# Reading a nanobody interface, one substitution at a time

The target is a bacterial protein containing DUF433, possibly just one domain of it: MQFEDYFYFFEDEIRLKGHRIWIDDVVNYYHQGYSPEQIASEFPGLKLEVLYATIAYYLHNQAQIDAYITQLKAWRERQYQTARTNSMMHRLRERVQRSP

The starting binder is a nanobody (VHH): QVQLVETGGGSVQAGDSLTLSCAASERISSLFSMGWYRQVPGKEREPVAALNIDIDITNYADSVEGRFTISRDNAKNTMYLRMSSLKPEDTAVYYCAAFRGPSRSPGDRYWGQGTQVTVSS

Predicted structure:
């Protein structure tokens, strides 16, 4: 049994095969102190074998996966800040347009 | 809209080396990832090599690991695939790909037109 048997590797992503669950979803719970059994309860239909395999794969590749998760967080933060700035600029433009 | 142009394909003999280039229409440093894919007629396009831009991590398909090297030159806006110890089974159309965000996001994926690599015995 190879790790490839548990995952679908899609470009930058590692997804649990047969599920809409990505490795970063599992790792985020793991970092919060959840046991594999507790994580499984958050994902209906996910077998415990798959969870333990996912955590083992993460621990084996921890530096690379942690770097990827950090990259995802930074990208999401940039999208949030861009959206917030655009909303601000829209409100400022509305005020200028309404000026007597 | 990222435009990608592959060059460097051609016909070579088994054991030869070949380097593919992918020129991008915008700064590579602004992309999330880039990669090389290949397709043999009648088969699905398969990943060959990938480069995560921000964290500079590379990965390779098992069939090419140790023989192929992905790299980039930000000043030239160009990604490369150095292929050594080529085998007839490496014969395929090679595509360059670029991504503005993680592949699961709604962001666009961009492809080049492809370049043919043919490896004879």
């Amino acid at each position: 049994m190879q790790f490839e048997d548990y995952f679908y590797f899609f470009e930058d992503e590692i997804r649990l095969k047969g599920h809409r669950i990505w490795i970063d979803d599992v790792v985020n719970y793991y970092h919060q102190g959840y046991s594999p059994e507790q994580i499984a309860s958050e994902f209906p239909g996910l077998k415990l074998e798959v969870l333990y395999a996912t955590i083992a794969y993460y621990l084996h590749n921890q530096a690379q996966i942690d770097a990827y998760i950090t990259q995802l967080k930074a990208w999401r933060e940039r999208q949030y800040q861009t959206a917030r700035t655009n909303s601000m600029m829209h409100r400022l433009r509305e005020r200028v347009q309404r000026s007597p | 809209q990222v435009q990608l142009v592959e060059t460097g394909g051609g016909s070579v003999q088994a054991g030869d080396s070949l380097t593919l280039s992918c020129a991008a229409s915008e700064r590579i440093s602004s992309l999330f990832s880039m990669g090389w894919y290949r397709q043999v007629p009648g088969k699905e396009r398969e990943p060959v090599a990938a480069l995560n831009i921000d964290i500079d991590i590379t990965n390779y398909a098992d069939s090419v690991e140790g023989r192929f090297t992905i790299s980039r030159d930000n000043a030239k806006n160009t990604m490369y695939l150095r292929m050594s110890s080529l085998k007839p089974e490496d014969t395929a159309v090679y595509y360059c790909a670029a991504f503005r965000g993680p592949s699961r996001s709604p962001g666009d994926r961009y492809w080049g037109q492809g370049t043919q690599v043919t490896v004879s015995s």

The site has two parts. Target strand residues F9, F10, E13 and I14 flank a loop bearing E11 and D12, making an acidic patch, with W22 and D24 also in reach of the binder. A helical face presents Q64, A67, Y68, Q71, L72, W75 and R76.

All structures and binding effects here come from computation, with no experiment behind them. Numbering runs sequentially along each chain and follows no antibody scheme. Each trial modifies the current lead, initially the starting nanobody.

## Trial 1: N52D

Binder N52, in CDR2, hydrogen-bonds to target Q71. Can aspartate take its place?

Prediction: The variant scores below the starting design and has no reliable pose. Aspartate cannot donate a hydrogen bond, and it adds negative charge against a partly acidic site; either could be responsible.

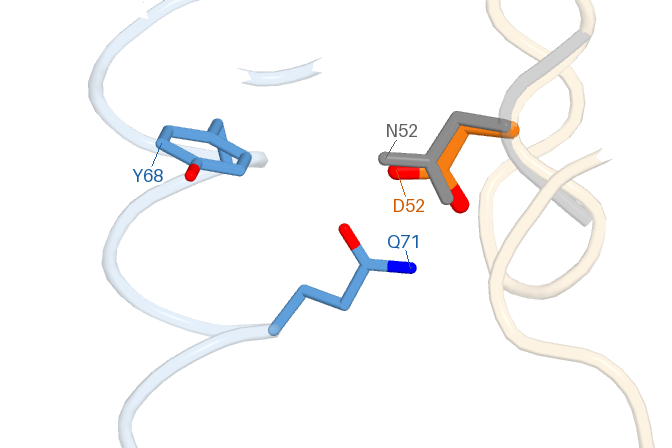
N52D overlaid on the earlier pose near target Y68 and Q71, with the old side chain gray, the new one orange and target residues blue. Throughout, dashed lines are the polar contacts of just the one model drawn; only those that persist from model to model count as bonds in the text.

## Trial 2: F32N

In CDR1, F32 rests against target D12, Y68, Q71 and W75. What happens with a small, polar asparagine here?

Prediction: The modelled interface deteriorates, and the binder's placement becomes uncertain. Asparagine probably cannot replace the phenyl ring's broad nonpolar surface.

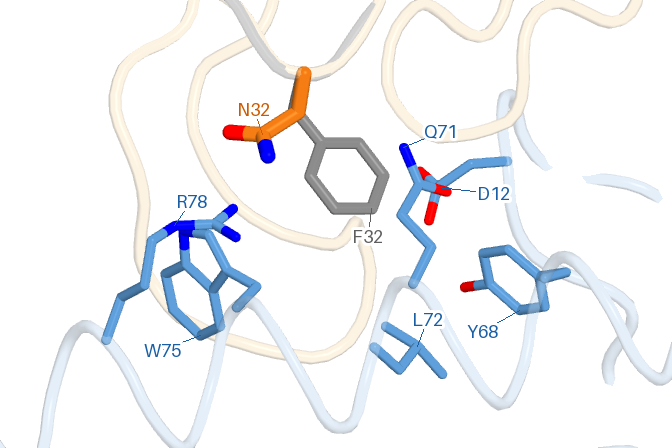
F32N overlaid on the earlier pose, with target D12, Y68, Q71 and W75.

## Trial 3: R104W

R104 in CDR3 forms salt bridges with target E13 and D24, lies against E13 and W22, and hydrogen-bonds to E13 through backbone. It also sits near the like-charged target R76. How does tryptophan compare?

Prediction: Predicted binding is reduced, with no convincing pose. Losing the salt bridges likely outweighs any relief from repulsion.

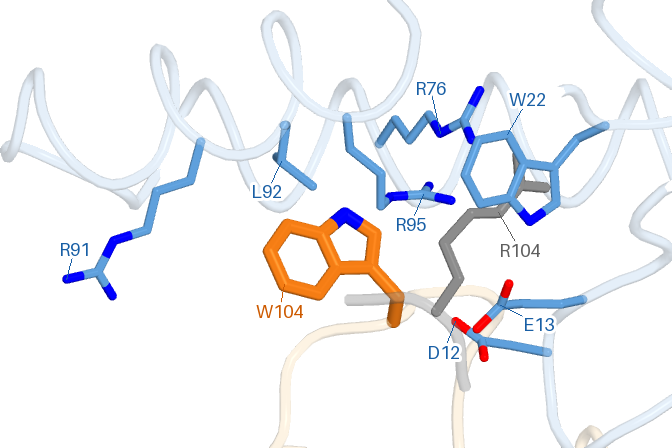
R104W with target E13, W22 and R76.

## Trial 4: S105E

The next CDR3 residue, S105, touches target W75. Does glutamate change anything?

Prediction: The substitution is predicted to be neutral, and the lead keeps serine. Glutamate also rests on W75, suggesting that this contact does not depend on serine's size or lack of charge.

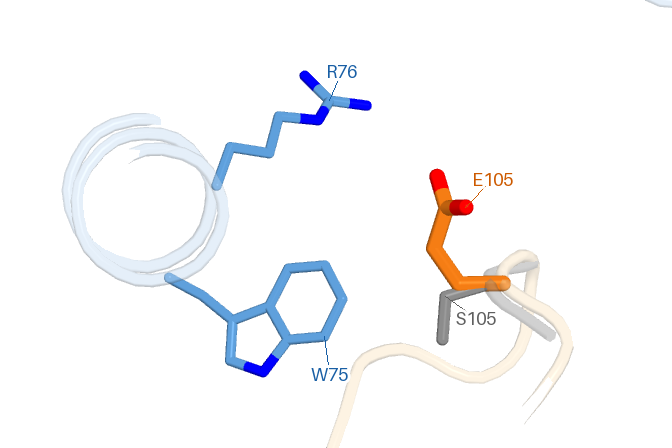
S105E beside target W75 and R76.

## Trial 5: L51G

L51 in CDR2 makes no consistent contact with the target. What follows from removing its side chain?

Prediction: The modelled interface improves greatly, and this variant becomes the current lead. G51 only grazes target E11 and D12, but binder F32 now reaches L72, and I55 and D56 gain backbone hydrogen bonds to Q64. Binder D54 loses its packing on Q71, S103 its packing on F10, and R104 its salt bridge to E13. The benefit seems indirect: glycine may let CDR2 settle differently.

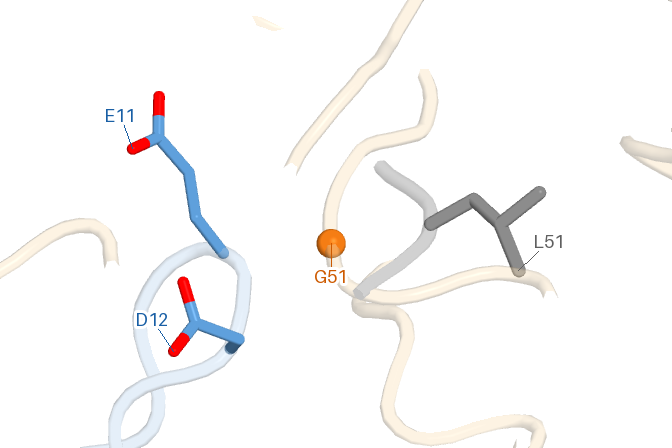
L51G near target E11 and D12, with the old binder overlaid on the new pose.

## Trial 6: N59D

In the current lead, N59 of CDR2 lies against target F9 and hydrogen-bonds to the backbone of E11. Will a similarly shaped acid serve?

Prediction: It scores far below the lead and yields no dependable pose. The amide probably donates a hydrogen bond that aspartate cannot, and the new charge may be repelled by E11.

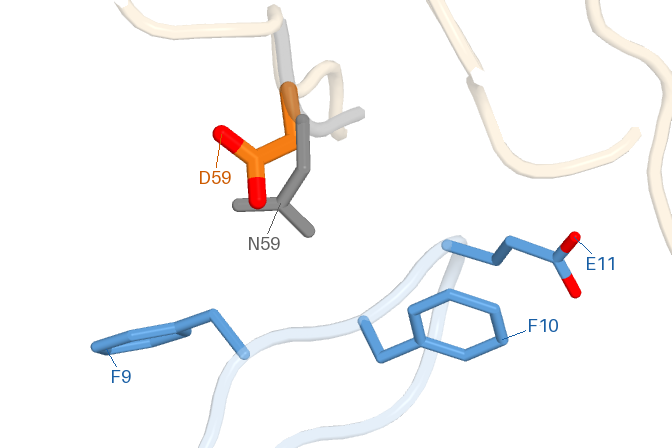
N59D overlaid on the earlier pose, with target F9, F10 and E11.

## Trial 7: F32Y

Binder F32 now contacts target D12, Y68, Q71, L72 and W75. What does adding a hydroxyl do?

Prediction: The change is predicted to be deleterious. Tyrosine keeps Q71 and W75 but loses D12, Y68 and L72. New contacts elsewhere, including a backbone hydrogen bond from binder R100 to W75, do not compensate. Together with F32N, this suggests a position suited to a wholly nonpolar ring.

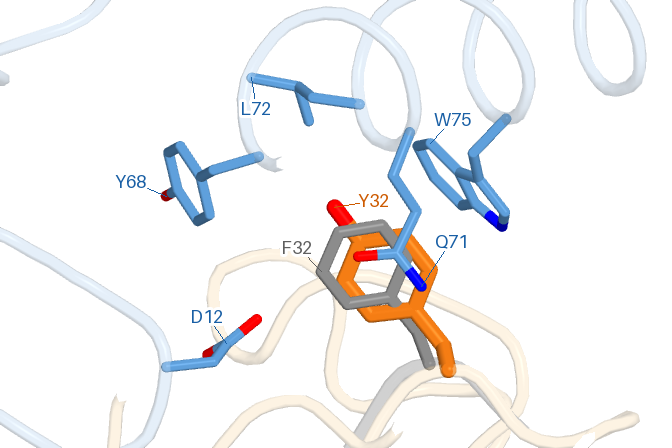
F32Y among target D12, Y68, Q71, L72 and W75.

## Trial 8: F99N

F99 in CDR3 only brushes target E11. How does an asparagine fare there?

Prediction: Predicted binding is essentially unchanged, so phenylalanine stays. N99 hydrogen-bonds to E11, while binder N52 and I55 trade hydrogen bonds to Q71 and Q64 for packing contacts. The gains and losses may cancel.

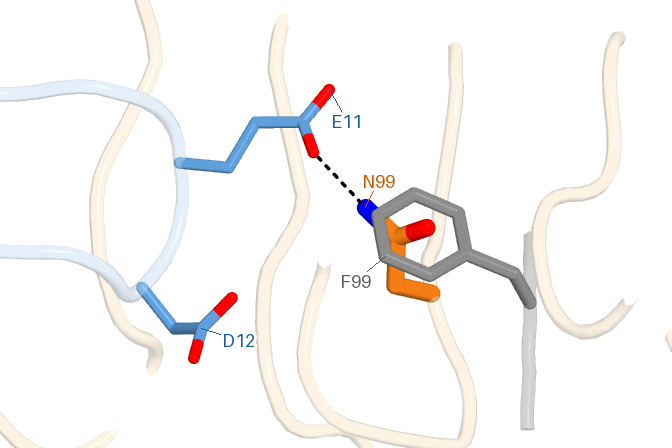
F99N beside target E11 and D12.

## Trial 9: G101I

G101 in CDR3 makes glancing contact with target W75. What is the effect of a branched hydrophobic side chain?

Prediction: The modelled interface deteriorates sharply, leaving no credible pose. The loop may need glycine's flexibility or lack room for isoleucine.

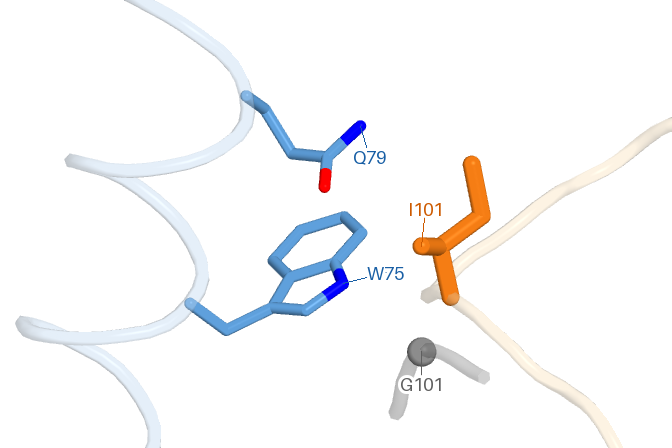
G101I overlaid on the earlier pose, near target W75 and Q79.

## Trial 10: S103W

S103 in CDR3 touches target E11, hydrogen-bonds to E11 and E13, and makes a backbone hydrogen bond to D12. Can tryptophan work here?

Prediction: The variant scores far below the lead, and its binding position is unresolved. A small hydroxyl likely fits this acidic turn in a way a bulky indole cannot.

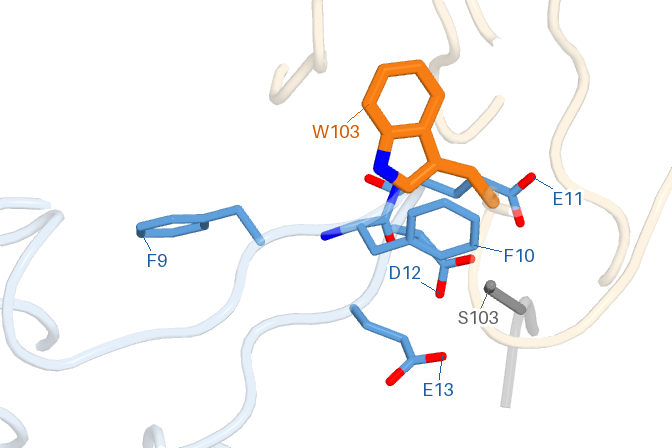
S103W overlaid on the earlier pose, along target F9 through E13.

## Trial 11: R104K

Binder R104 retains its salt bridge to target D24 and its packing on E13 and W22, still close to R76. Is lysine interchangeable with it?

Prediction: Predicted binding is greatly reduced, and no trustworthy pose emerges. Positive charge alone is apparently insufficient. Arginine's reach and flat guanidinium group may let it engage D24 and W22 together, which neither lysine nor tryptophan would reproduce.

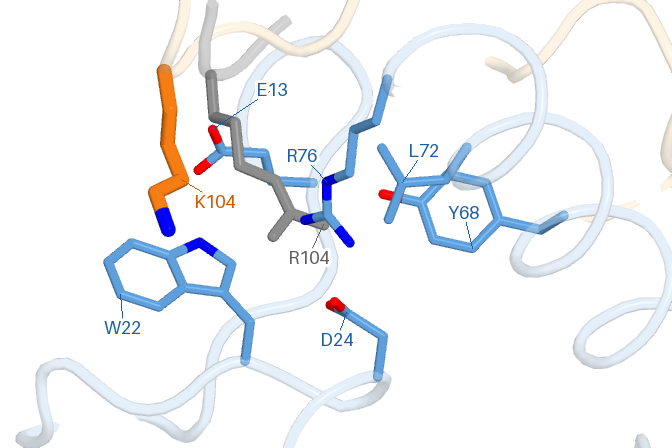
R104K with target E13, W22, D24 and R76.

## Trial 12: I57R

I57 in CDR2 nestles against target D12, I14, Q64 and Y68. How does arginine behave among these neighbours?

Prediction: The substitution is predicted to be strongly deleterious, with no well-defined pose. Although D12 offers an opposite charge, the space beside I14 and Y68 probably favors a compact hydrophobic group.

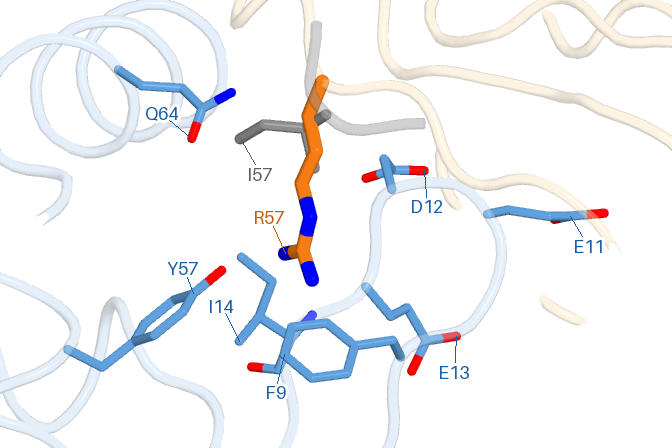
I57R overlaid on the earlier pose, with target D12, I14 and Q64.

## Trial 13: D54N

D54 in CDR2 has only marginal contact with target Q71. What does exchanging its acid for an amide do?

Prediction: The variant scores above the current lead and replaces it. N54 hydrogen-bonds to Q71 and lies against A67 and Y68. Binder L31 gains a backbone hydrogen bond to Q71 and S33 meets E11 and D12, although N52 and I55 lose their hydrogen bonds to Q71 and Q64. A neutral amide is probably easier than a carboxylate to bury against this helix.

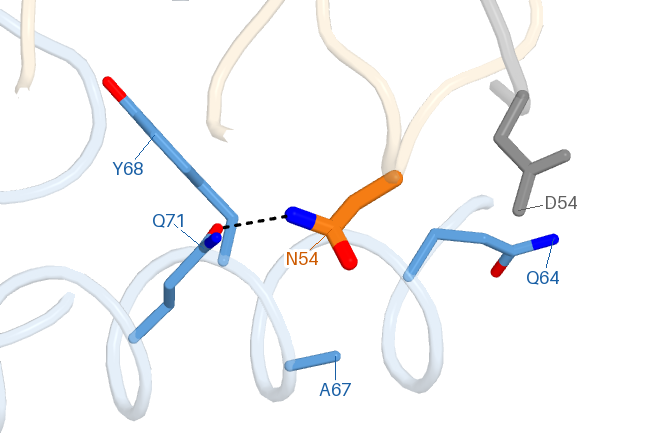
D54N with target A67, Y68 and Q71, the old binder overlaid on the new pose.

## Trial 14: S103L

Binder S103 now touches target E11 and hydrogen-bonds to D12 and E13. How does leucine, smaller than tryptophan, fare?

Prediction: The modelled interface deteriorates severely, with no reliable pose. Both replacements add bulk and remove the hydroxyl, so size, hydrogen bonding or both may matter.

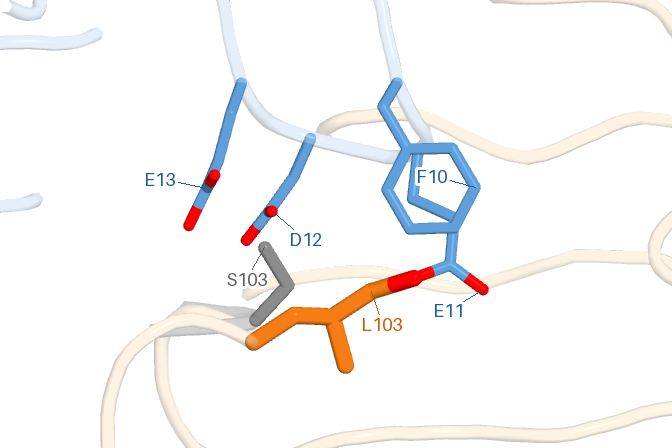
S103L beside target E11, D12 and E13.

## Trial 15: G101L

Binder G101 still only skims target W75. Does leucine, which branches farther from the backbone than isoleucine, behave differently?

Prediction: It too scores far below the lead and cannot be placed with confidence. The shared result points to a need for space or backbone freedom, though the sparse contacts cannot say which.

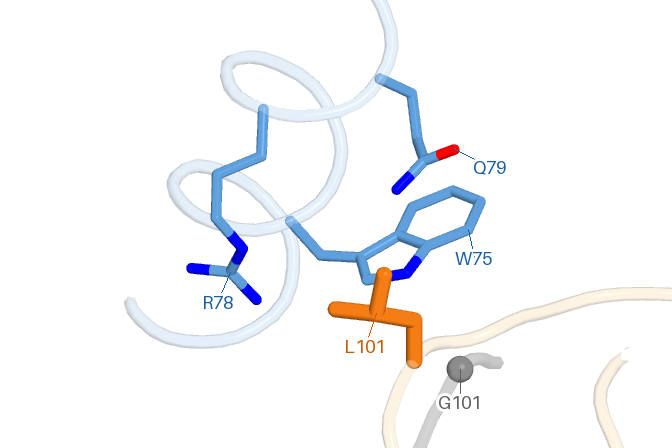
G101L overlaid on the earlier pose, near target W75, R78 and Q79.

## Trial 16: F99L

In the current lead, binder F99 rests against target E11. What changes with leucine?

Prediction: Predicted binding is improved, and the substitution is kept. L99 maintains the E11 contact, and binder D108 gains a hydrogen bond to W75. Leucine may subtly reposition CDR3. Smaller size alone is an unlikely explanation, since asparagine was neutral, albeit in an earlier lead.

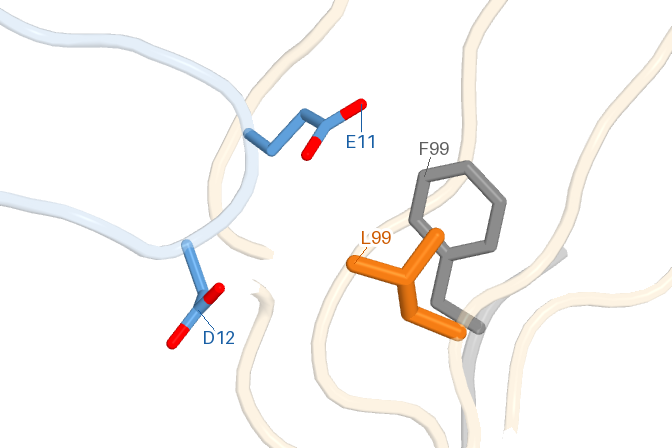
F99L beside target E11 and D12.

## What the target asks of a binder

The best design carries L51G, D54N and F99L. It scores far above the start and has a confidently predicted interface.

Its sequence is: QVQLVETGGGSVQAGDSLTLSCAASERISSLFSMGWYRQVPGKEREPVAAGNINIDITNYADSVEGRFTISRDNAKNTMYLRMSSLKPEDTAVYYCAALRGPSRSPGDRYWGQGTQVTVSS

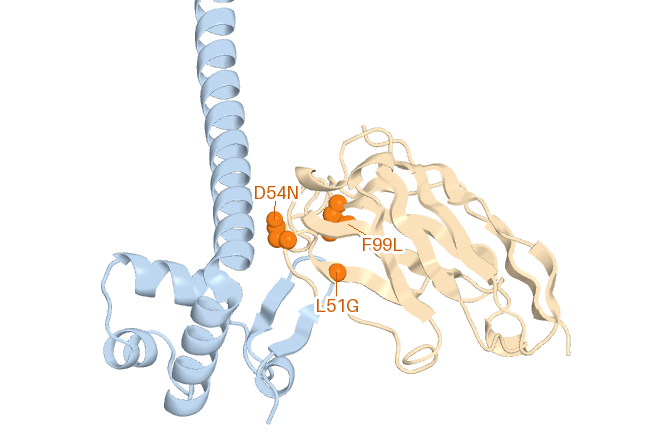
The final complex, with the target pale blue, the binder pale orange and side chains that differ from the start shown as orange spheres.

At the target's acidic patch, the predictions favor small polar partners and well-placed arginines. Binder S103 hydrogen-bonds to D12 and E13, while N52 and N59 bond to the target backbone. R104 pairs with D24 while lying on W22. R109 pairs with E11, though no trial tests that position.

On the helical face, they favor phenylalanine at binder position 32, against Y68, L72 and W75, and a neutral amide at 54 for Q71. Position 57, which ends up against target F9, appears to suit a compact hydrophobic side chain. Glycine at 51 and 101 and leucine at 99 are also preferred, possibly for their effects on loop shape, while 105 tolerates serine or glutamate.

The predictions argue against aspartate at binder positions 52, 54 and 59, polar replacements at 32, arginine at 57, bulky side chains at 101 and 103, and exchanging R104 even for lysine.